# Editing a nanobody against a green algal kinase

The surface this nanobody covers combines a helical face with a neighbouring strand and loops. It belongs to a non-specific serine/threonine protein kinase from core chlorophytes, possibly just one domain of that protein. All structures and binding effects here are inferred by computation, not observed.

Target sequence: MVKQRMGSVDVAGEVACLRERVVGLRLANLYDLNSKTYVLKLAKSGSEGEKVFLLLESGSRLHTVQVIRDKPDAPSNFCLKLRKHLRTRRLEGVRQLGVDRVVDFTFGAGDTAYHLILEMYAQM

Starting nanobody: DVQLVESGGGLVQPGGSLRLSCAASESSFNNGAQAWYRQGPGEQRELVAVIGSYKLIIYADSVKGRFTISRDNAKNMVYLLMSNLRPEDTAVYYCNREGKKPWGQGTQVTVSS

Predicted structure:
Amino acid sequence: MVKQRMGSVDVAGEVACLRERVVGLRLANLYDLNSKTYVLKLAKSGSEGEKVFLLLESGSRLHTVQVIRDKPDAPSNFCLKLRKHLRTRRLEGVRQLGVDRVVDFTFGAGDTAYHLILEMYAQM
Amino acid sequence: DVQLVESGGGLVQPGGSLRLSCAASESSFNNGAQAWYRQGPGEQRELVAVIGSYKLIIYADSVKGRFTISRDNAKNMVYLLMSNLRPEDTAVYYCNREGKKPWGQGTQVTVSS
Repeated sequence: MVKQRMGSVDVAGEVACLRERVVGLRLANLYDLNSKTYVLKLAKSGSEGEKVFLLLESGSRLHTVQVIRDKPDAPSNFCLKLRKHLRTRRLEGVRQLGVDRVVDFTFGAGDTAYHLILEMYAQM
Repeated sequence: DVQLVESGGGLVQPGGSLRLSCAASESSFNNGAQAWYRQGPGEQRELVAVIGSYKLIIYADSVKGRFTISRDNAKNMVYLLMSNLRPEDTAVYYCNREGKKPWGQGTQVTVSS
């Protein structure tokens, strides 16, 4: 079966589930698997060994995974830039922007917070 | 090797809009992320937004909901549409792939009544 893109209702459901599981965790690291697929490694502060891997596929899907497979030996320059600004920040929120297939991940609080925006619609 | 030229700045009133442009020479445009930075008077240069090749975007909280980064691959252009501008958005705006030297001259945005 060819994987289907998530619709707006699918996004709403996934965001609701993720919010309870991942809000409050810190971004331990970020990996690019390819130019449109990224994995966030999220971990609790002060909690050894407990990690959540969140797969973001631009234009397609968003869900947890159990392992990172086929990780490149070196991250892309884009991945390094994302790490520079997002790593160690607490994930403060996950929300769908209206009814669009767009998810906002808020890292950090106050003036230094950043919003990572995942667009899941086909338009490039 | 890749030349980035910023343009589109100016003087606007609070609440106004501007569209900044970043023209890249023809090299590996589709292979690289593009970013906008800004530096206000006496401040360090800070990240405003990053756009990747494939629909993953970062915005600083201070501009989220007001600024939109976009790219036009056919024209090798990156844009920053700035709306609902505030005096604290006053800065020289730079586009840059790596967040490192060399920097362009930037484009001045001044938000003042």

Numbering runs sequentially along each chain, without an antibody scheme. Each trial edits the current lead, the best design so far.

## Trial 1: K55Q

Q: What is the expected affinity change for K55Q, in CDR2?

A: None to speak of, so the current lead stays. Glutamine keeps the backbone hydrogen bond to target E119 and still touches Q123, but gives up lysine's contacts with target Y121 and A122. Those appear dispensable.

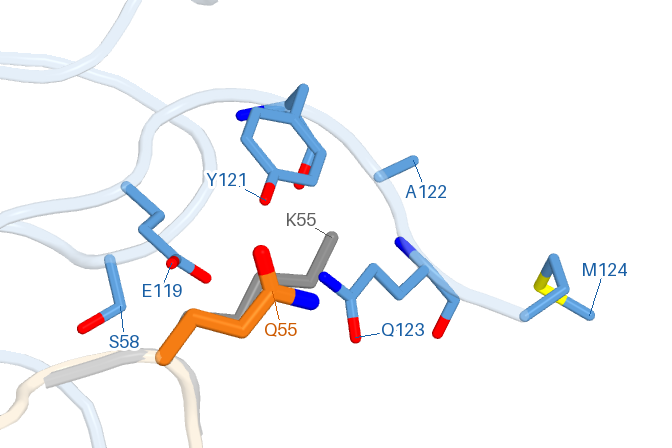
K55Q near target E119, Y121, A122 and Q123, with the old side chain gray, the new one orange and target residues blue. In every panel, a dashed line is a polar contact in that particular model; the text goes by what most predictions agree on, which may be fewer bonds.

## Trial 2: R97G

Q: True or false: R97G, in CDR3, is predicted to bind less tightly than the current lead.

A: False; predicted binding is roughly equal, and the edit is dropped. Arginine's hydrogen bond to target K81 comes from its backbone, while glycine only grazes target N77 and K81. The long side chain seems to add little.

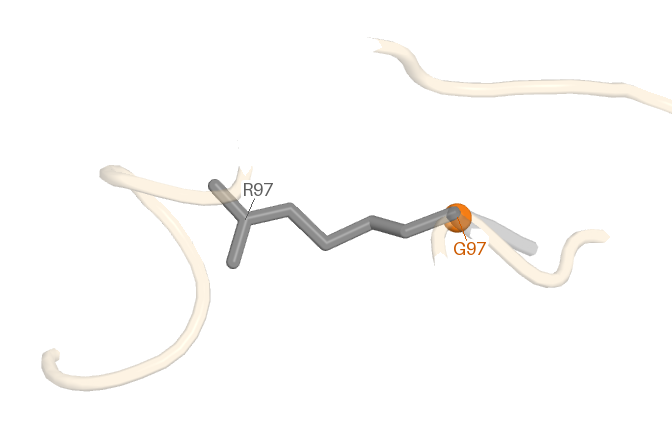
R97G, with no target residue close enough to draw.

## Trial 3: L56Q

Q: Is L56Q, in CDR2, worth making?

A: Probably not; binding is predicted to fall sharply. Leucine nestles among target Y38, F78, L116 and L118, and the variant has no reliable modelled placement. A polar amide probably suits this oily pocket poorly.

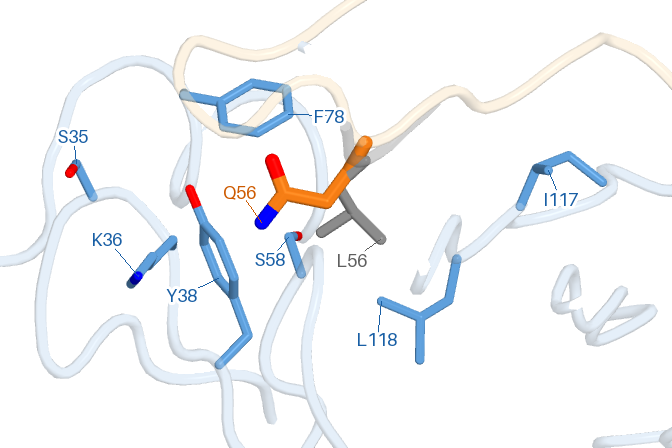
L56Q laid onto the earlier pose, near target Y38, F78 and L118.

## Trial 4: Y59P

Q: How is affinity expected to change with Y59P, in CDR2?

A: It drops steeply. Tyrosine lies against target I117 and pairs its backbone with target H115, whereas the variant cannot be placed with confidence. Proline lacks a backbone NH and likely disrupts the strand pairing.

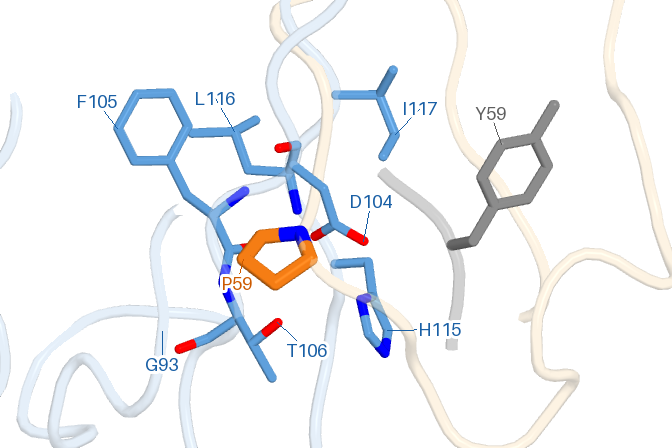
Y59P laid onto the earlier pose, near target H115, L116 and I117.

## Trial 5: G52S

Q: True or false: G52S, in CDR2, weakens predicted binding.

A: False; it is predicted to bind more tightly and joins the current lead. Serine rests against target F78, which glycine only brushes, perhaps filling a small gap. Binder A35 also meets target K81, though binder K55 loses its hold on target E119.

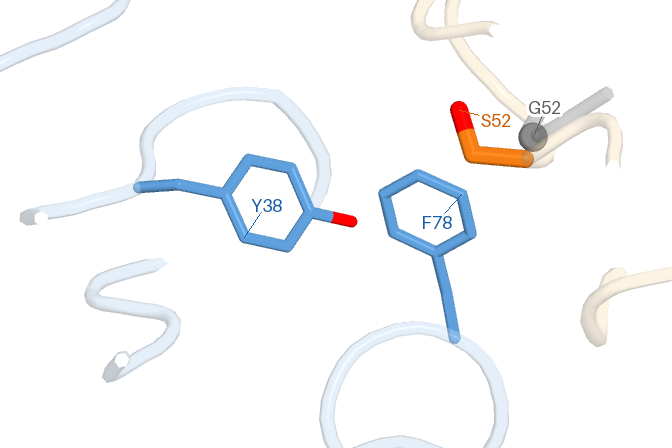
G52S beside target Y38 and F78.

## Trial 6: Y54G

Q: Would Y54G, in CDR2, be worthwhile?

A: Probably not; a fall in binding is predicted. Tyrosine leans on target S35 and K36, while glycine merely skims target S35, S58 and Q123. Binder Y37 also loses its hydrogen bond to target K81. The ring may help seat the loop.

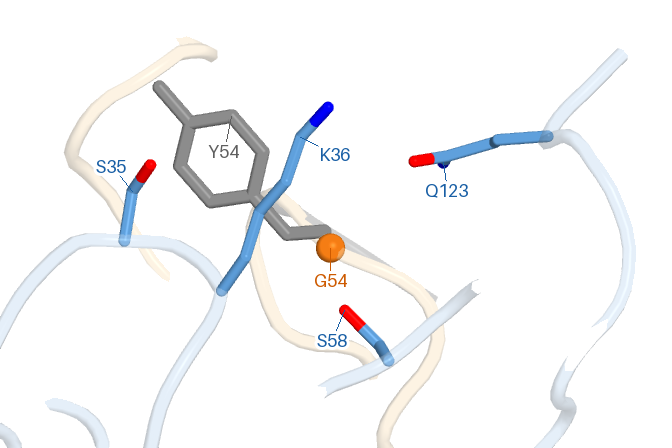
Y54G near target S35, K36, S58 and Q123.

## Trial 7: I57D

Q: What affinity change is expected from I57D, in CDR2?

A: A large decrease. Isoleucine pairs its backbone with target I117, and no dependable pose emerges for the variant. Aspartate favors strands less and would bring negative charge near target E119; either could unsettle the pairing.

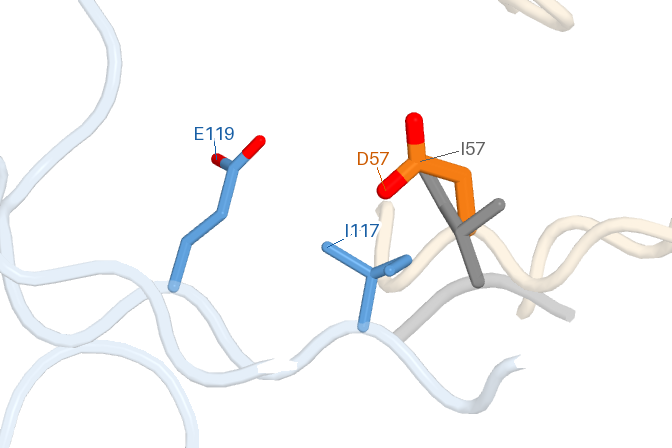
I57D laid onto the earlier pose, near target I117 and E119.

## Trial 8: V50Y

Q: True or false: V50Y, in CDR2, is expected to bind less tightly than the current lead.

A: True, and by a wide margin. Both residues touch target F78 and K81, and only binder A35's contact with target K81 disappears. That hardly explains the drop, though the ring may be too bulky against the helix.

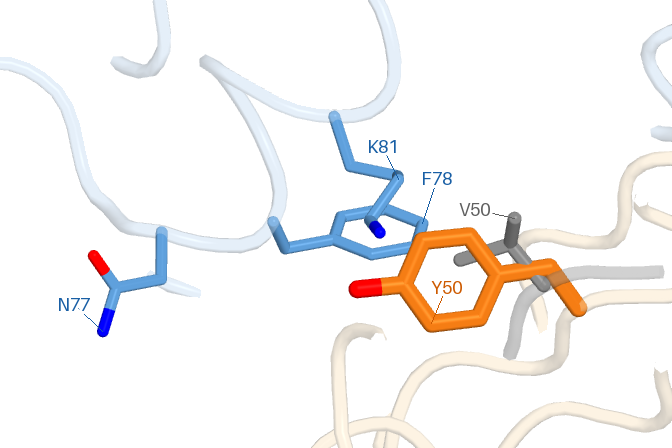
V50Y beside target N77, F78 and K81.

## Trial 9: I58L

Q: Is I58L, in CDR2, worth a try?

A: Probably, yes. A gain in binding is predicted, and the edit is carried forward. Leucine keeps isoleucine's contacts with target L82, Y114 and L116 and adds L86, suggesting a better fit to this hydrophobic patch. Binder K64 gains target I117, while binder A35 and L47 lose target K81 and Y114, respectively.

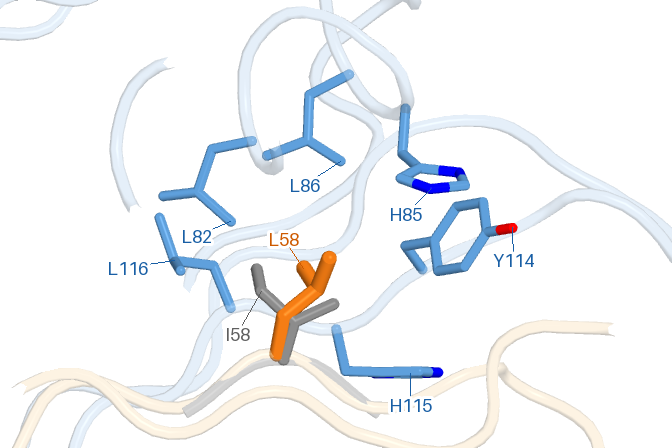
I58L among target L82, L86, Y114 and L116.

## Trial 10: Y54L

Q: What is the expected affinity change for Y54L, in CDR2?

A: A steep decrease. Tyrosine here touches target K36 and S58, with a backbone hydrogen bond to the latter, but leucine holds no lasting contact. Binder K55 also loses its hydrogen bond to target Y121. Hydrophobicity alone apparently cannot replace the ring.

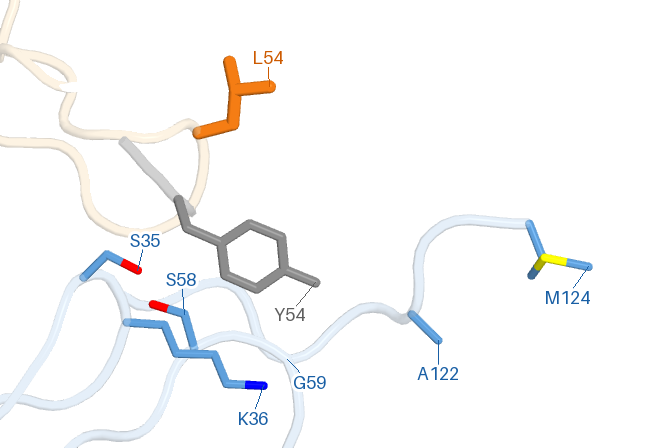
Y54L near target S35, K36 and S58.

## Trial 11: I51P

Q: True or false: I51P, in CDR2, lowers predicted affinity.

A: False; predicted affinity rises, and the current lead takes the edit. Either residue only brushes target F78, so the effect is probably indirect, perhaps through a stiffer loop. Binder S53 gains a hydrogen bond to the backbone of target S35, and binder R97 regains its bond to target K81. Binder K64 leaves target I117.

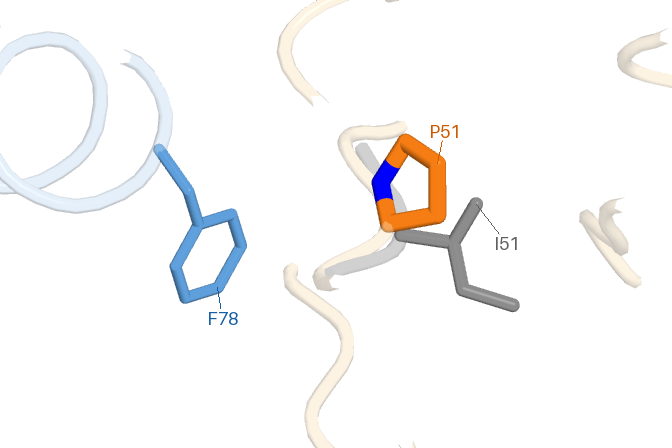
I51P near target F78.

## Trial 12: G32E

Q: What about G32E, in CDR1: is it worth it?

A: Not for binding; no change is expected, and it is left out. Glycine makes no consistent contact, and glutamate only just reaches target N77. The position seems too peripheral to matter much.

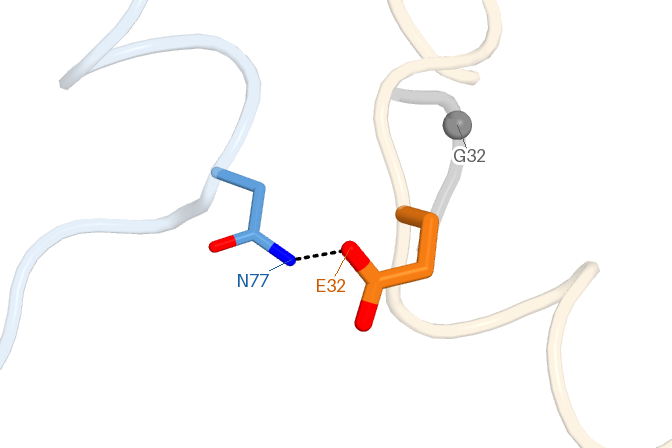
G32E near target N77, with the old binder laid onto the new pose.

## Trial 13: L56R

Q: What is L56R, in CDR2, expected to do to affinity?

A: Lower it greatly. Leucine fills the pocket of target Y38, F78, L116 and L118, while the arginine variant finds no trustworthy pose. As with glutamine, burying a polar group is the likely cost, now compounded by charge and length.

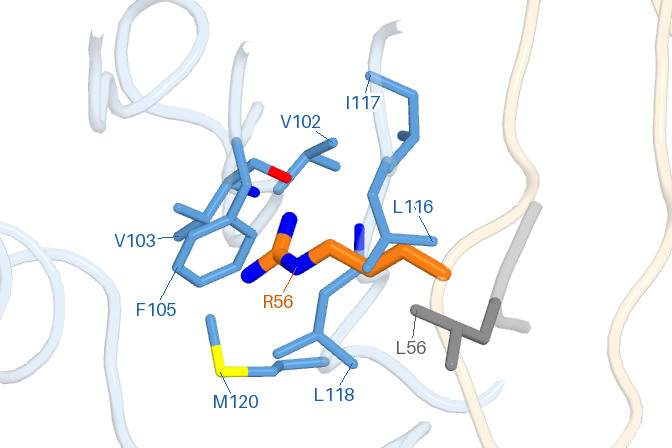
L56R laid onto the earlier pose, near target F105, L116 and L118.

## Trial 14: Y54L

Q: True or false: with I51P now present, Y54L is predicted to bind less tightly than the current lead.

A: True, though the drop is smaller than before. Leucine retains target K36 but loses tyrosine's contact and backbone hydrogen bond with target S58. Binder V50 newly touches target L82, which evidently does not compensate.

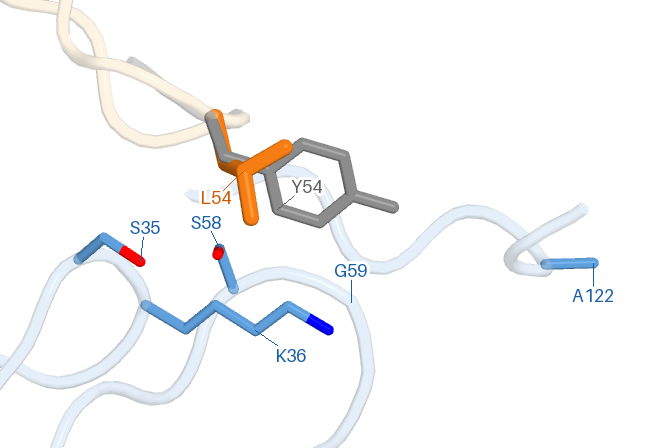
Y54L beside target K36, S58 and G59.

## Trial 15: N96Q

Q: Is N96Q, in CDR3, worth making?

A: Not for binding; the prediction is about level, so the current lead stands. Asparagine has no stable contact, and the longer glutamine just grazes target K81. Binder R97 loses its backbone hydrogen bond to that lysine, at little apparent cost.

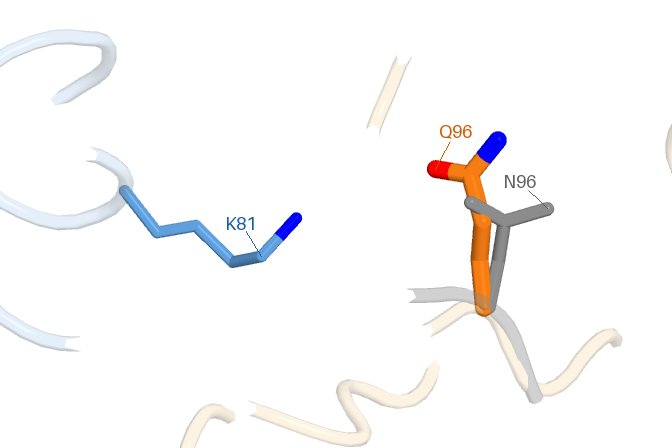
N96Q near target K81.

## Trial 16: S52T

Q: What is the expected affinity change for S52T, in CDR2?

A: A decrease. Threonine touches target F78 as serine does, but binder L56 loses contact with that ring. The extra methyl may crowd the pocket, leaving serine a better size than either glycine or threonine.

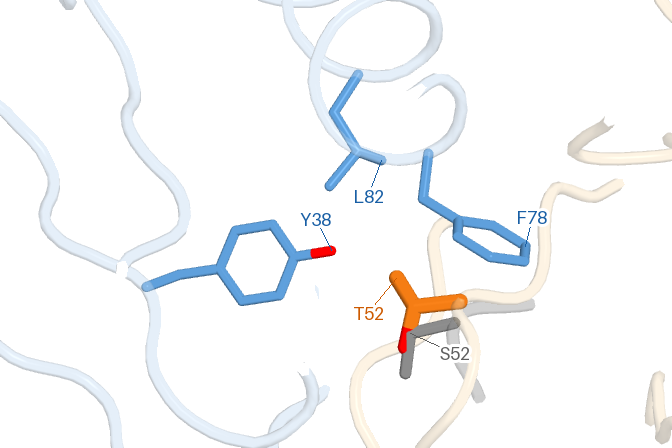
S52T near target Y38, F78 and L82.

## Trial 17: L58V

Q: True or false: L58V, in CDR2, weakens predicted binding.

A: True, it is predicted to bind less tightly. Valine keeps target L82, Y114 and L116 but falls short of L86. Like isoleucine, it branches close to the backbone, and leucine's more distant branch seems to fill this patch better.

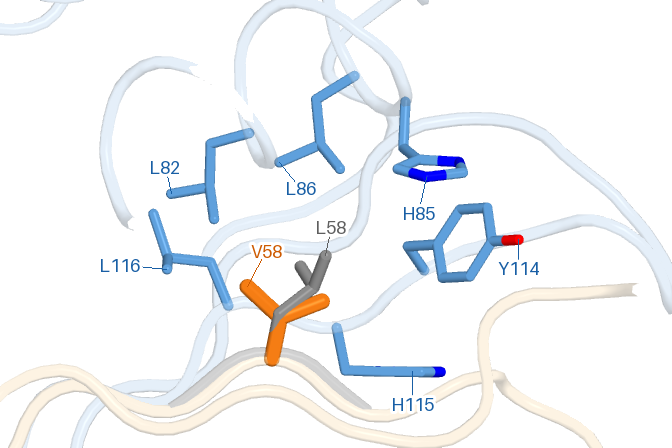
L58V among target L82, L86, Y114 and L116.

## What this target wants

The best design carries I51P, G52S and I58L and is predicted to bind far better than the start, with a confidently modelled interface.

Final nanobody: DVQLVESGGGLVQPGGSLRLSCAASESSFNNGAQAWYRQGPGEQRELVAVPSSYKLILYADSVKGRFTISRDNAKNMVYLLMSNLRPEDTAVYYCNREGKKPWGQGTQVTVSS

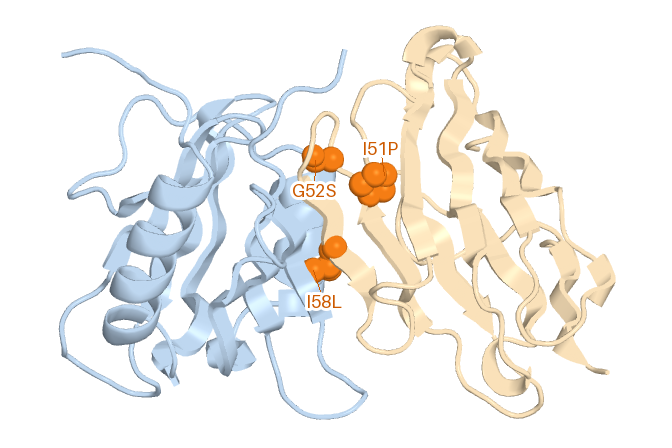
The final complex, with the target pale blue, the binder pale orange and side chains that differ from the start as orange spheres.

The predictions favor an interface carried by CDR2. Binder I57, Y59 and framework D61 pair their backbones with target I117, H115 and A113. Alongside, leucine at binder 56 suits the pocket around target F78 and L118, and leucine at binder 58 suits the patch around target L82 and L86.

Near target F78, the predictions favor compact side chains, valine at binder 50 and serine at 52, with proline at 51 probably shaping the loop. They prefer tyrosine at binder 54, against target K36 and S58. The edits tried at binder 32, 55, 96 and 97 make little predicted difference.

On the binder, the predictions argue against polar or charged groups at 56, aspartate at 57, proline at 59, extra bulk at 50 or 52, a shorter side chain at 58 and removal of the ring at 54.